The target is an Activator of Hsp90 ATPase homologue 1/2-like C-terminal domain-containing protein from Rhodobacterales, possibly just one domain of it.

Target sequence: MTETILEKSIYLKATPAQVWAYLTDPEKLAVWFHKPSAPLVDGAYEMFGVESGDRLIWGKVLLAEPFLRLHYTFTIAPMGEQVSTVKWQLTEVAGGTNLSLRHEGMPQGVAAFDLTLAMDKGWDDHLARLRASAHSQQAQ

The binder is a nanobody, starting from: EVQLVESGGGLVQAGGSLRLSCAASGSFSSKYVMGWYRQAPGKQRVVVASINSAGAIHYSNSVKGRFTISRDNAKNTVYLQMNSLKPEDTAVYYCWLREQNGPSYWGQGTQVTVSS

The site centers on the target's Ala64–Arg69, where Pro66, Phe67 and Leu68 form a hydrophobic patch beside acidic Glu65. It extends to a strand carrying Thr91 and Glu92, a loop around Val41 and a helix bearing Trp20. Numbering is sequential along each chain, rather than by an antibody scheme.

All structures and binding effects here are computed and await experimental testing. Each trial mutates the parent, meaning the best nanobody so far.

## Trial 1

Q: Neither Ser30 in CDR1 nor Gly102 in CDR3 steadily touches the target. What does S30N+G102Q do?

A: The variant is predicted to bind better and becomes the parent. Neither new residue makes a steady contact, so the contacts leave the gain unexplained.

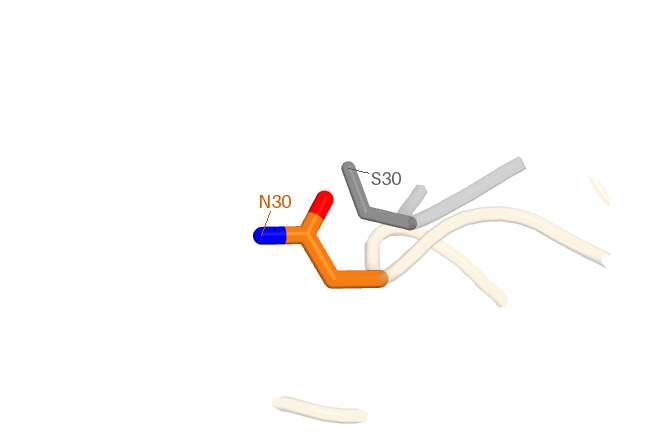
S30N has no target residue near enough to draw; close-ups show old side chains gray, new ones orange and target residues blue. Each close-up shows one of several predicted models, with close polar atoms joined by dashes; the discussion ignores those that don't recur across predictions.

## Trial 2

Q: CDR3's Gln100 lies against the target's Thr91 and Glu92, hydrogen bonding to the Glu92 backbone. How does Q100H fare?

A: It is predicted to bind far more weakly, so the parent stays. His100 keeps only the Thr91 contact. A rigid ring probably cannot reach the backbone as glutamine's flexible amide can.

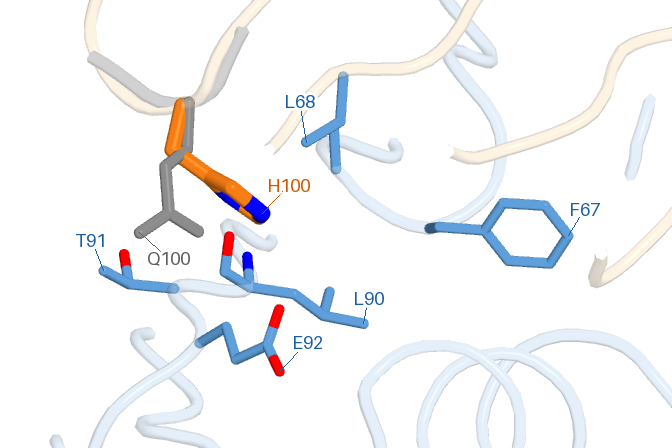
Q100H with target Leu90, Thr91 and Glu92.

## Trial 3

Q: CDR2's Ser50 rests on target Pro66, while CDR3's Asn101 grazes target Gln89. What follows from S50R+N101M?

A: The modelled interface deteriorates sharply, and the pair is dropped. No reliable binding arrangement emerges. Arginine may be too large beside Pro66, but the two effects cannot be separated.

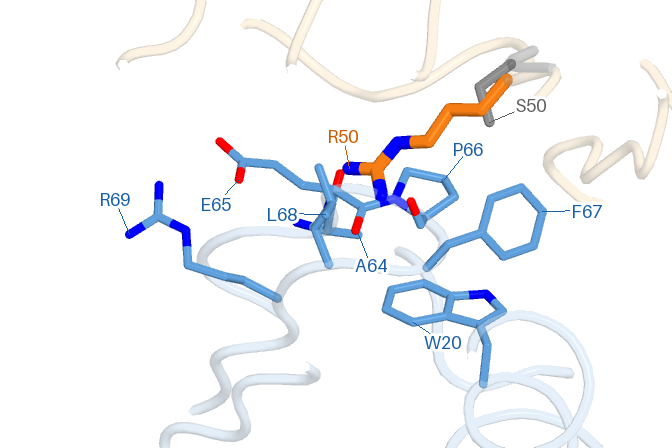
S50R, overlaid on the parent's pose, with target Glu65, Pro66 and Phe67.

## Trial 4

Q: In CDR2, His58 contacts the target's Val41, Pro66 and Phe67, while Tyr59 has no steady partner. What about H58M+Y59T?

A: The modelled interface improves, and both mutations carry forward. Met58 touches the same three residues, Thr59 makes no steady contact, and binder Trp96 gains one with Pro66. Flexible, nonpolar methionine plausibly suits this hydrophobic surface, though this trial cannot assign the credit.

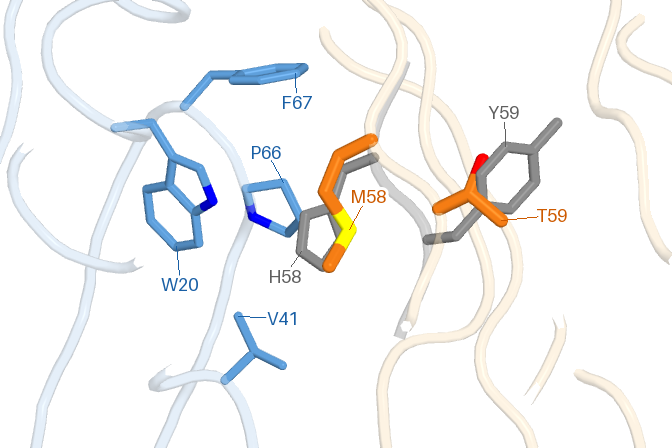
H58M+Y59T with target Trp20, Val41, Pro66 and Phe67.

## Trial 5

Q: CDR2's Ala56 sits against target Phe67. What is the effect of A56Y?

A: It is predicted to be very damaging and is discarded. The nanobody's placement becomes uncertain, perhaps because a large ring disturbs the close fit that alanine allows around Phe67.

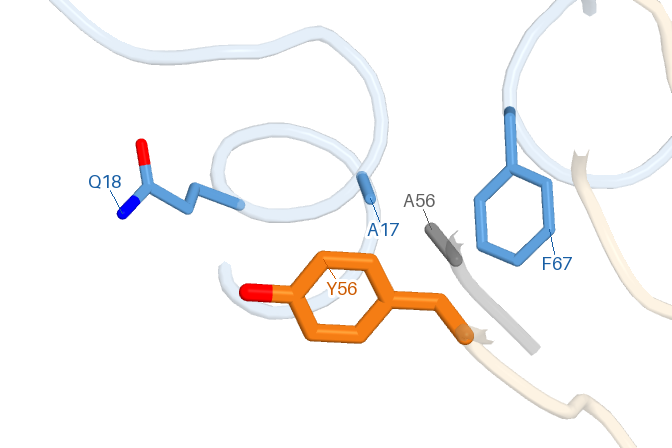
A56Y with target Ala17, Gln18 and Phe67.

## Trial 6

Q: CDR2's Ala54 has no lasting target contact. Does A54E matter?

A: It is predicted to bind worse, leaving the parent in place. Glu54 only brushes target Thr15. Binder Asn61 gains hydrogen bonds to target Asp42 and the Pro39 backbone, while binder Val46 and Arg98 lose packing against Asp42 and Glu65, respectively. Added negative charge may suit this acidic site poorly.

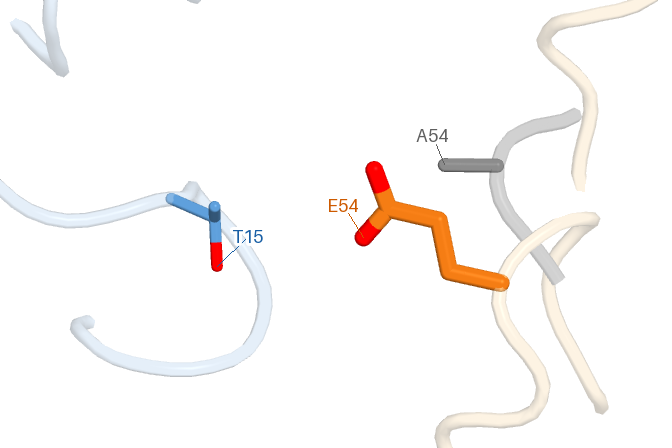
A54E with target Thr15.

## Trial 7

Q: CDR3's Arg98 packs against target Glu65 and Leu68 and forms a salt bridge with Glu65, but lies near positively charged target Arg69. How does R98D turn out?

A: It is expected to hurt badly and is not kept. The model finds no dependable pose. Aspartate probably replaces attraction to Glu65 with repulsion and is too short to cover Leu68, outweighing any relief near Arg69.

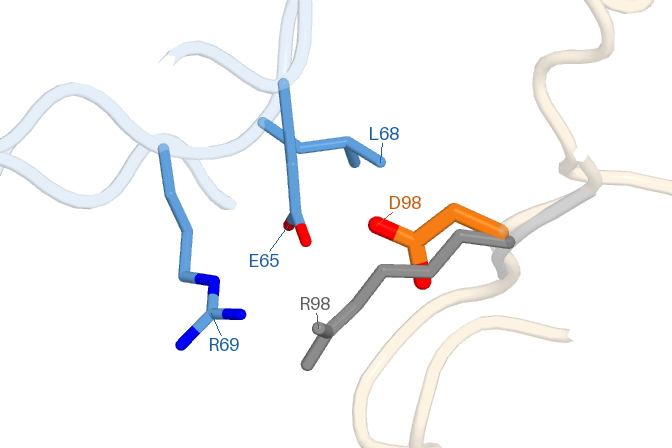
R98D, overlaid on the parent's pose, with target Glu65, Leu68 and Arg69.

## Trial 8

Q: The parent's Gln100 touches target Thr91 and hydrogen bonds to the Glu92 backbone. What happens with Q100L?

A: Predicted binding is much weaker, so glutamine stays. The variant has no trustworthy pose. Leucine's side chain cannot hydrogen bond, which, together with the histidine result, suggests that the backbone bond is an important anchor.

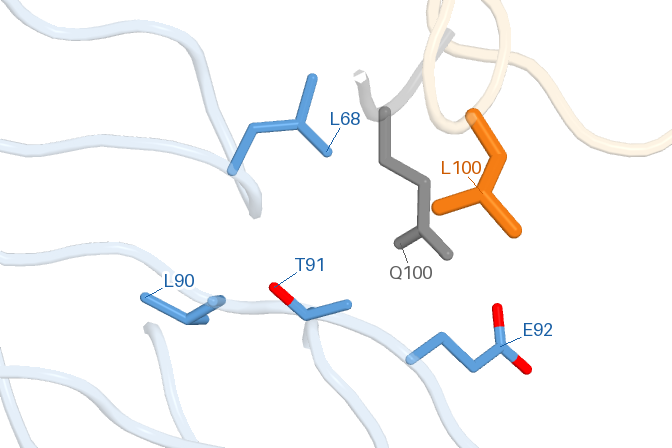
Q100L with target Leu68, Thr91 and Glu92.

## Trial 9

Q: Binder Ser50 meets target Pro66, and binder Gln100 meets target Thr91 and Glu92. What does S50L+Q100L do?

A: The pair is predicted to bind far worse and is set aside. Its position on the target is unresolved. Q100L alone already does this, so little can be concluded about Leu50.

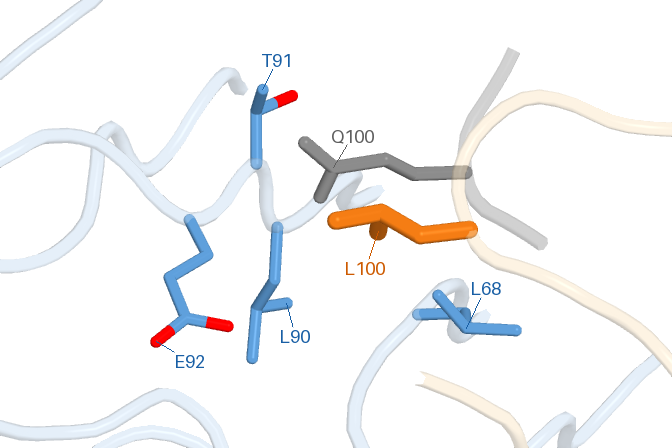
Q100L with target Leu90, Thr91 and Glu92.

## Trial 10

Q: CDR3's Ser104 hydrogen bonds to target Glu65. How does S104R compare?

A: The modelled interface deteriorates greatly, and serine is retained. Arg104 does pack against Glu65 and form a salt bridge, so its contacts do not explain the loss. It may compete with binder Arg98 for the same carboxylate.

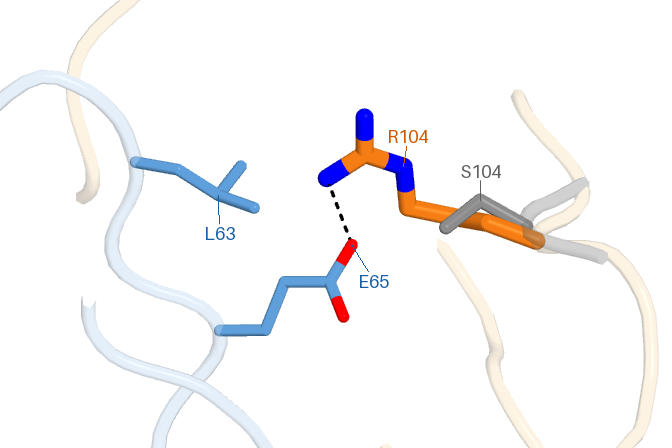
S104R with target Leu63 and Glu65.

## Trial 11

Q: Binder Ser50 still contacts target Pro66, and binder Gln100 target Thr91 and Glu92. What comes of S50I+Q100L?

A: This combination is predicted to be highly damaging, and the parent stands. Again no convincing pose appears. Losing the Gln100 amide could account for that, leaving isoleucine's own effect unknown.

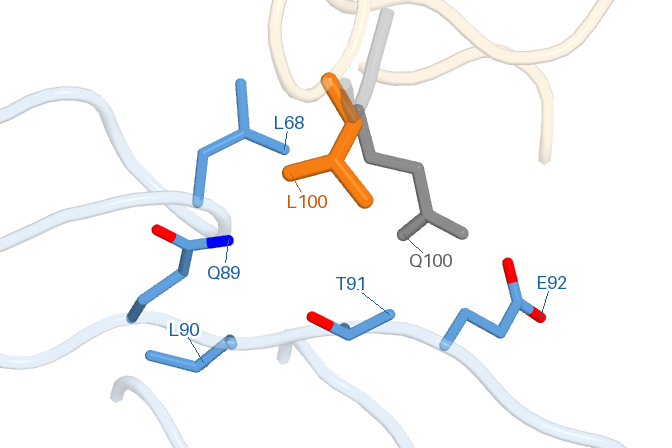
Q100L with target Gln89, Thr91 and Glu92.

## Trial 12

Q: What does S50G do, given that binder Ser50 lies against target Pro66?

A: It is predicted to bind more tightly and becomes the parent. Gly50 only skims target Pro66 and Phe67. Binder Asn61 now packs against target Asp42 and hydrogen bonds to it and to the Pro39 backbone. Binder Val46 loses its Asp42 contact, and Ser104 its bond to Glu65.

Removing the side chain may let the nanobody settle better over Pro66. The Asn61 bonds are unlikely to be the whole reason, since they also appear with A54E.

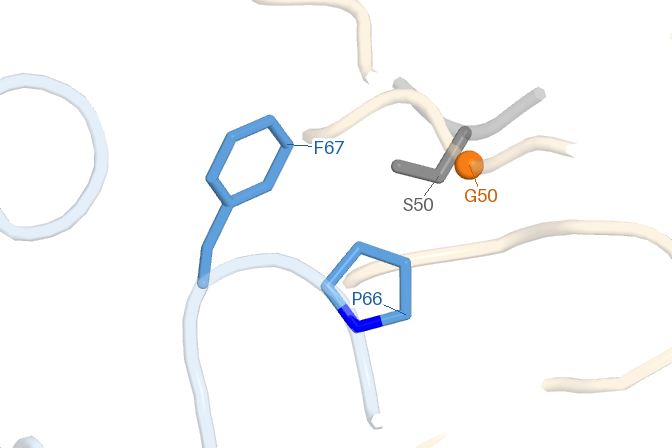
S50G with target Pro66 and Phe67.

## Trial 13

Q: CDR2's Asn52 touches target Phe67, and binder Met58 covers target Val41, Pro66 and Phe67. How does N52S+M58H fare?

A: The pair is expected to hurt considerably and is dropped. Ser52 still touches Phe67. His58 keeps methionine's partners and adds packing and a hydrogen bond with target Trp20. These contacts do not account for the decline or show which mutation causes it.

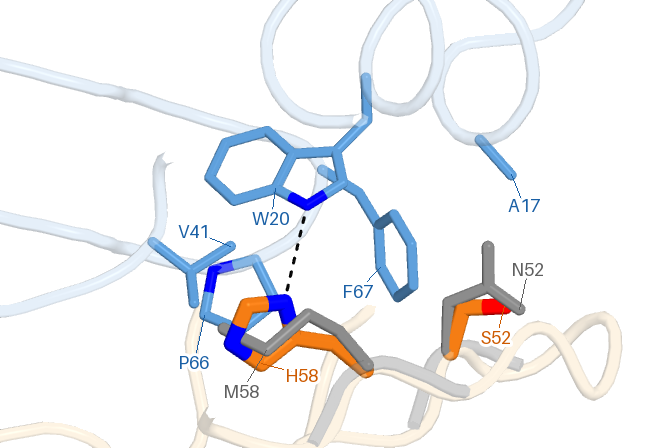
N52S+M58H with target Trp20, Val41, Pro66 and Phe67.

## Trial 14

Q: Binder Ala54 has no steady partner, while binder Met58 contacts target Val41, Pro66 and Phe67. What about A54E+M58H?

A: The variant is predicted to bind much worse and is not adopted. His58 keeps those contacts and again packs and bonds with target Trp20. Glu54 lies near target Glu92, so repulsion may contribute, consistent with A54E's earlier loss.

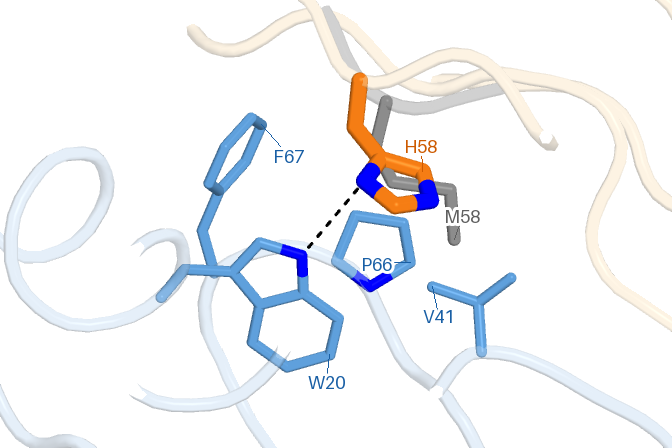
M58H with target Trp20, Val41, Pro66 and Phe67.

## Trial 15

Q: Binder Ala56 and Met58 both touch target Phe67, with Met58 also reaching Val41 and Pro66. What follows from A56Y+M58H?

A: The modelled interface deteriorates steeply, so the parent remains. Tyr56 lies against target Ala17 and Phe67. His58 packs and bonds with target Trp20 and keeps Val41 and Pro66, but loses Phe67. Tyrosine may crowd this corner, in keeping with its poor result alone.

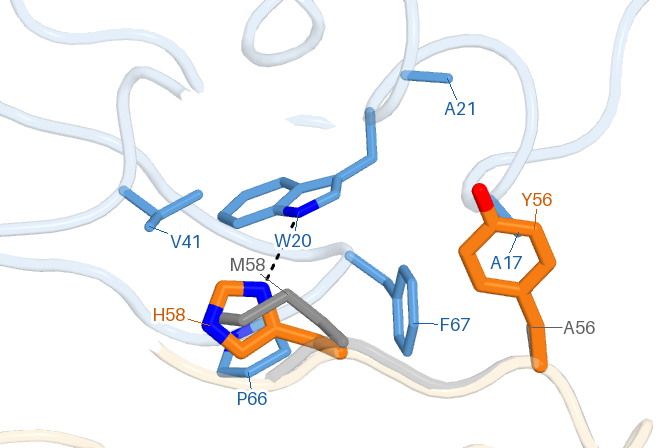
A56Y+M58H with target Ala17, Trp20 and Phe67.

## Trial 16

Q: With binder Met58 against target Val41, Pro66 and Phe67, what does M58H do by itself?

A: It is predicted to bind more weakly, and methionine stays. His58 keeps all three contacts and hydrogen bonds to target Trp20, while binder Asn61 loses its packing on Asp42. The new bond probably fails to offset placing a polar ring on a hydrophobic patch. This supports a role for H58M in trial 4 and suggests that N52S, A54E and A56Y each add to the larger losses in trials 13–15.

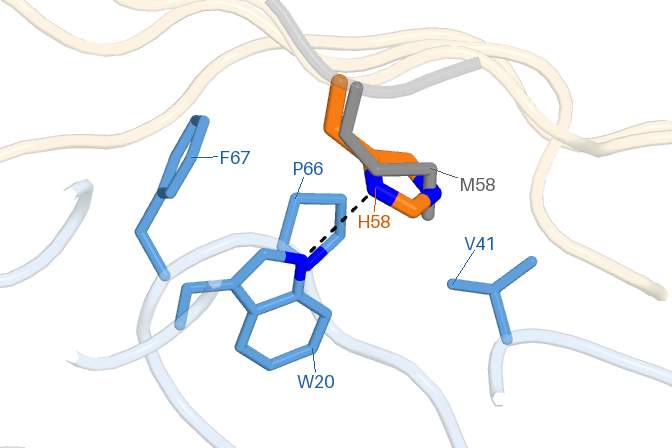
M58H with target Trp20, Val41, Pro66 and Phe67.

## What the target wants

The best design comes from trial 12. It carries S30N+S50G+H58M+Y59T+G102Q and is predicted to bind far better than the start, with a confidently modelled interface.

Final sequence: EVQLVESGGGLVQAGGSLRLSCAASGSFSNKYVMGWYRQAPGKQRVVVAGINSAGAIMTSNSVKGRFTISRDNAKNTVYLQMNSLKPEDTAVYYCWLREQNQPSYWGQGTQVTVSS

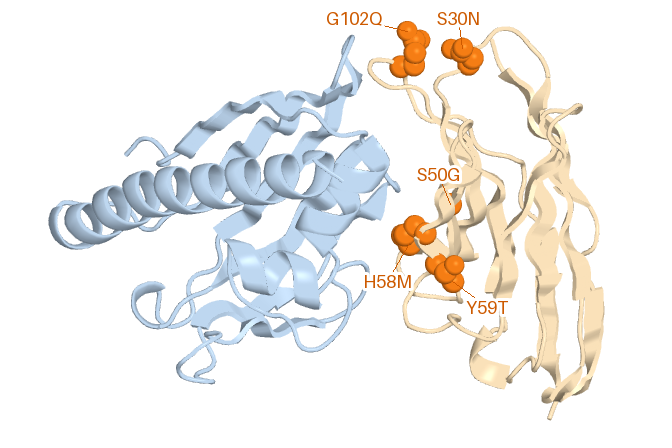
The final complex, with the target pale blue, the binder pale orange and side chains that differ from the start as orange spheres.

The predictions favor a close fit around the target's Pro66, Phe67 and Leu68. On the binder, that means glycine over serine at 50, small alanine at 56, nonpolar methionine at 58 and probably asparagine at 52. Around this core, they favor Arg98, whose long, positive side chain pairs with target Glu65, and Gln100, whose amide can reach the target's Glu92 backbone.

Other binder contacts are never varied. Val33, Val47 and Trp96 cover the hydrophobic patch, Lys31 forms a salt bridge with target Glu92, Tyr37 bonds to the target's Ala64 backbone, and Asn61 holds target Pro39 and Asp42.

The predictions argue against negative charge at binder positions 54 and 98, tyrosine at 56, histidine at 58, histidine or leucine at 100, and arginine at 104. Large residues at 50 are doubtful but never tested alone. As Arg104 and His58 show, an extra salt bridge or hydrogen bond does not guarantee better predicted binding.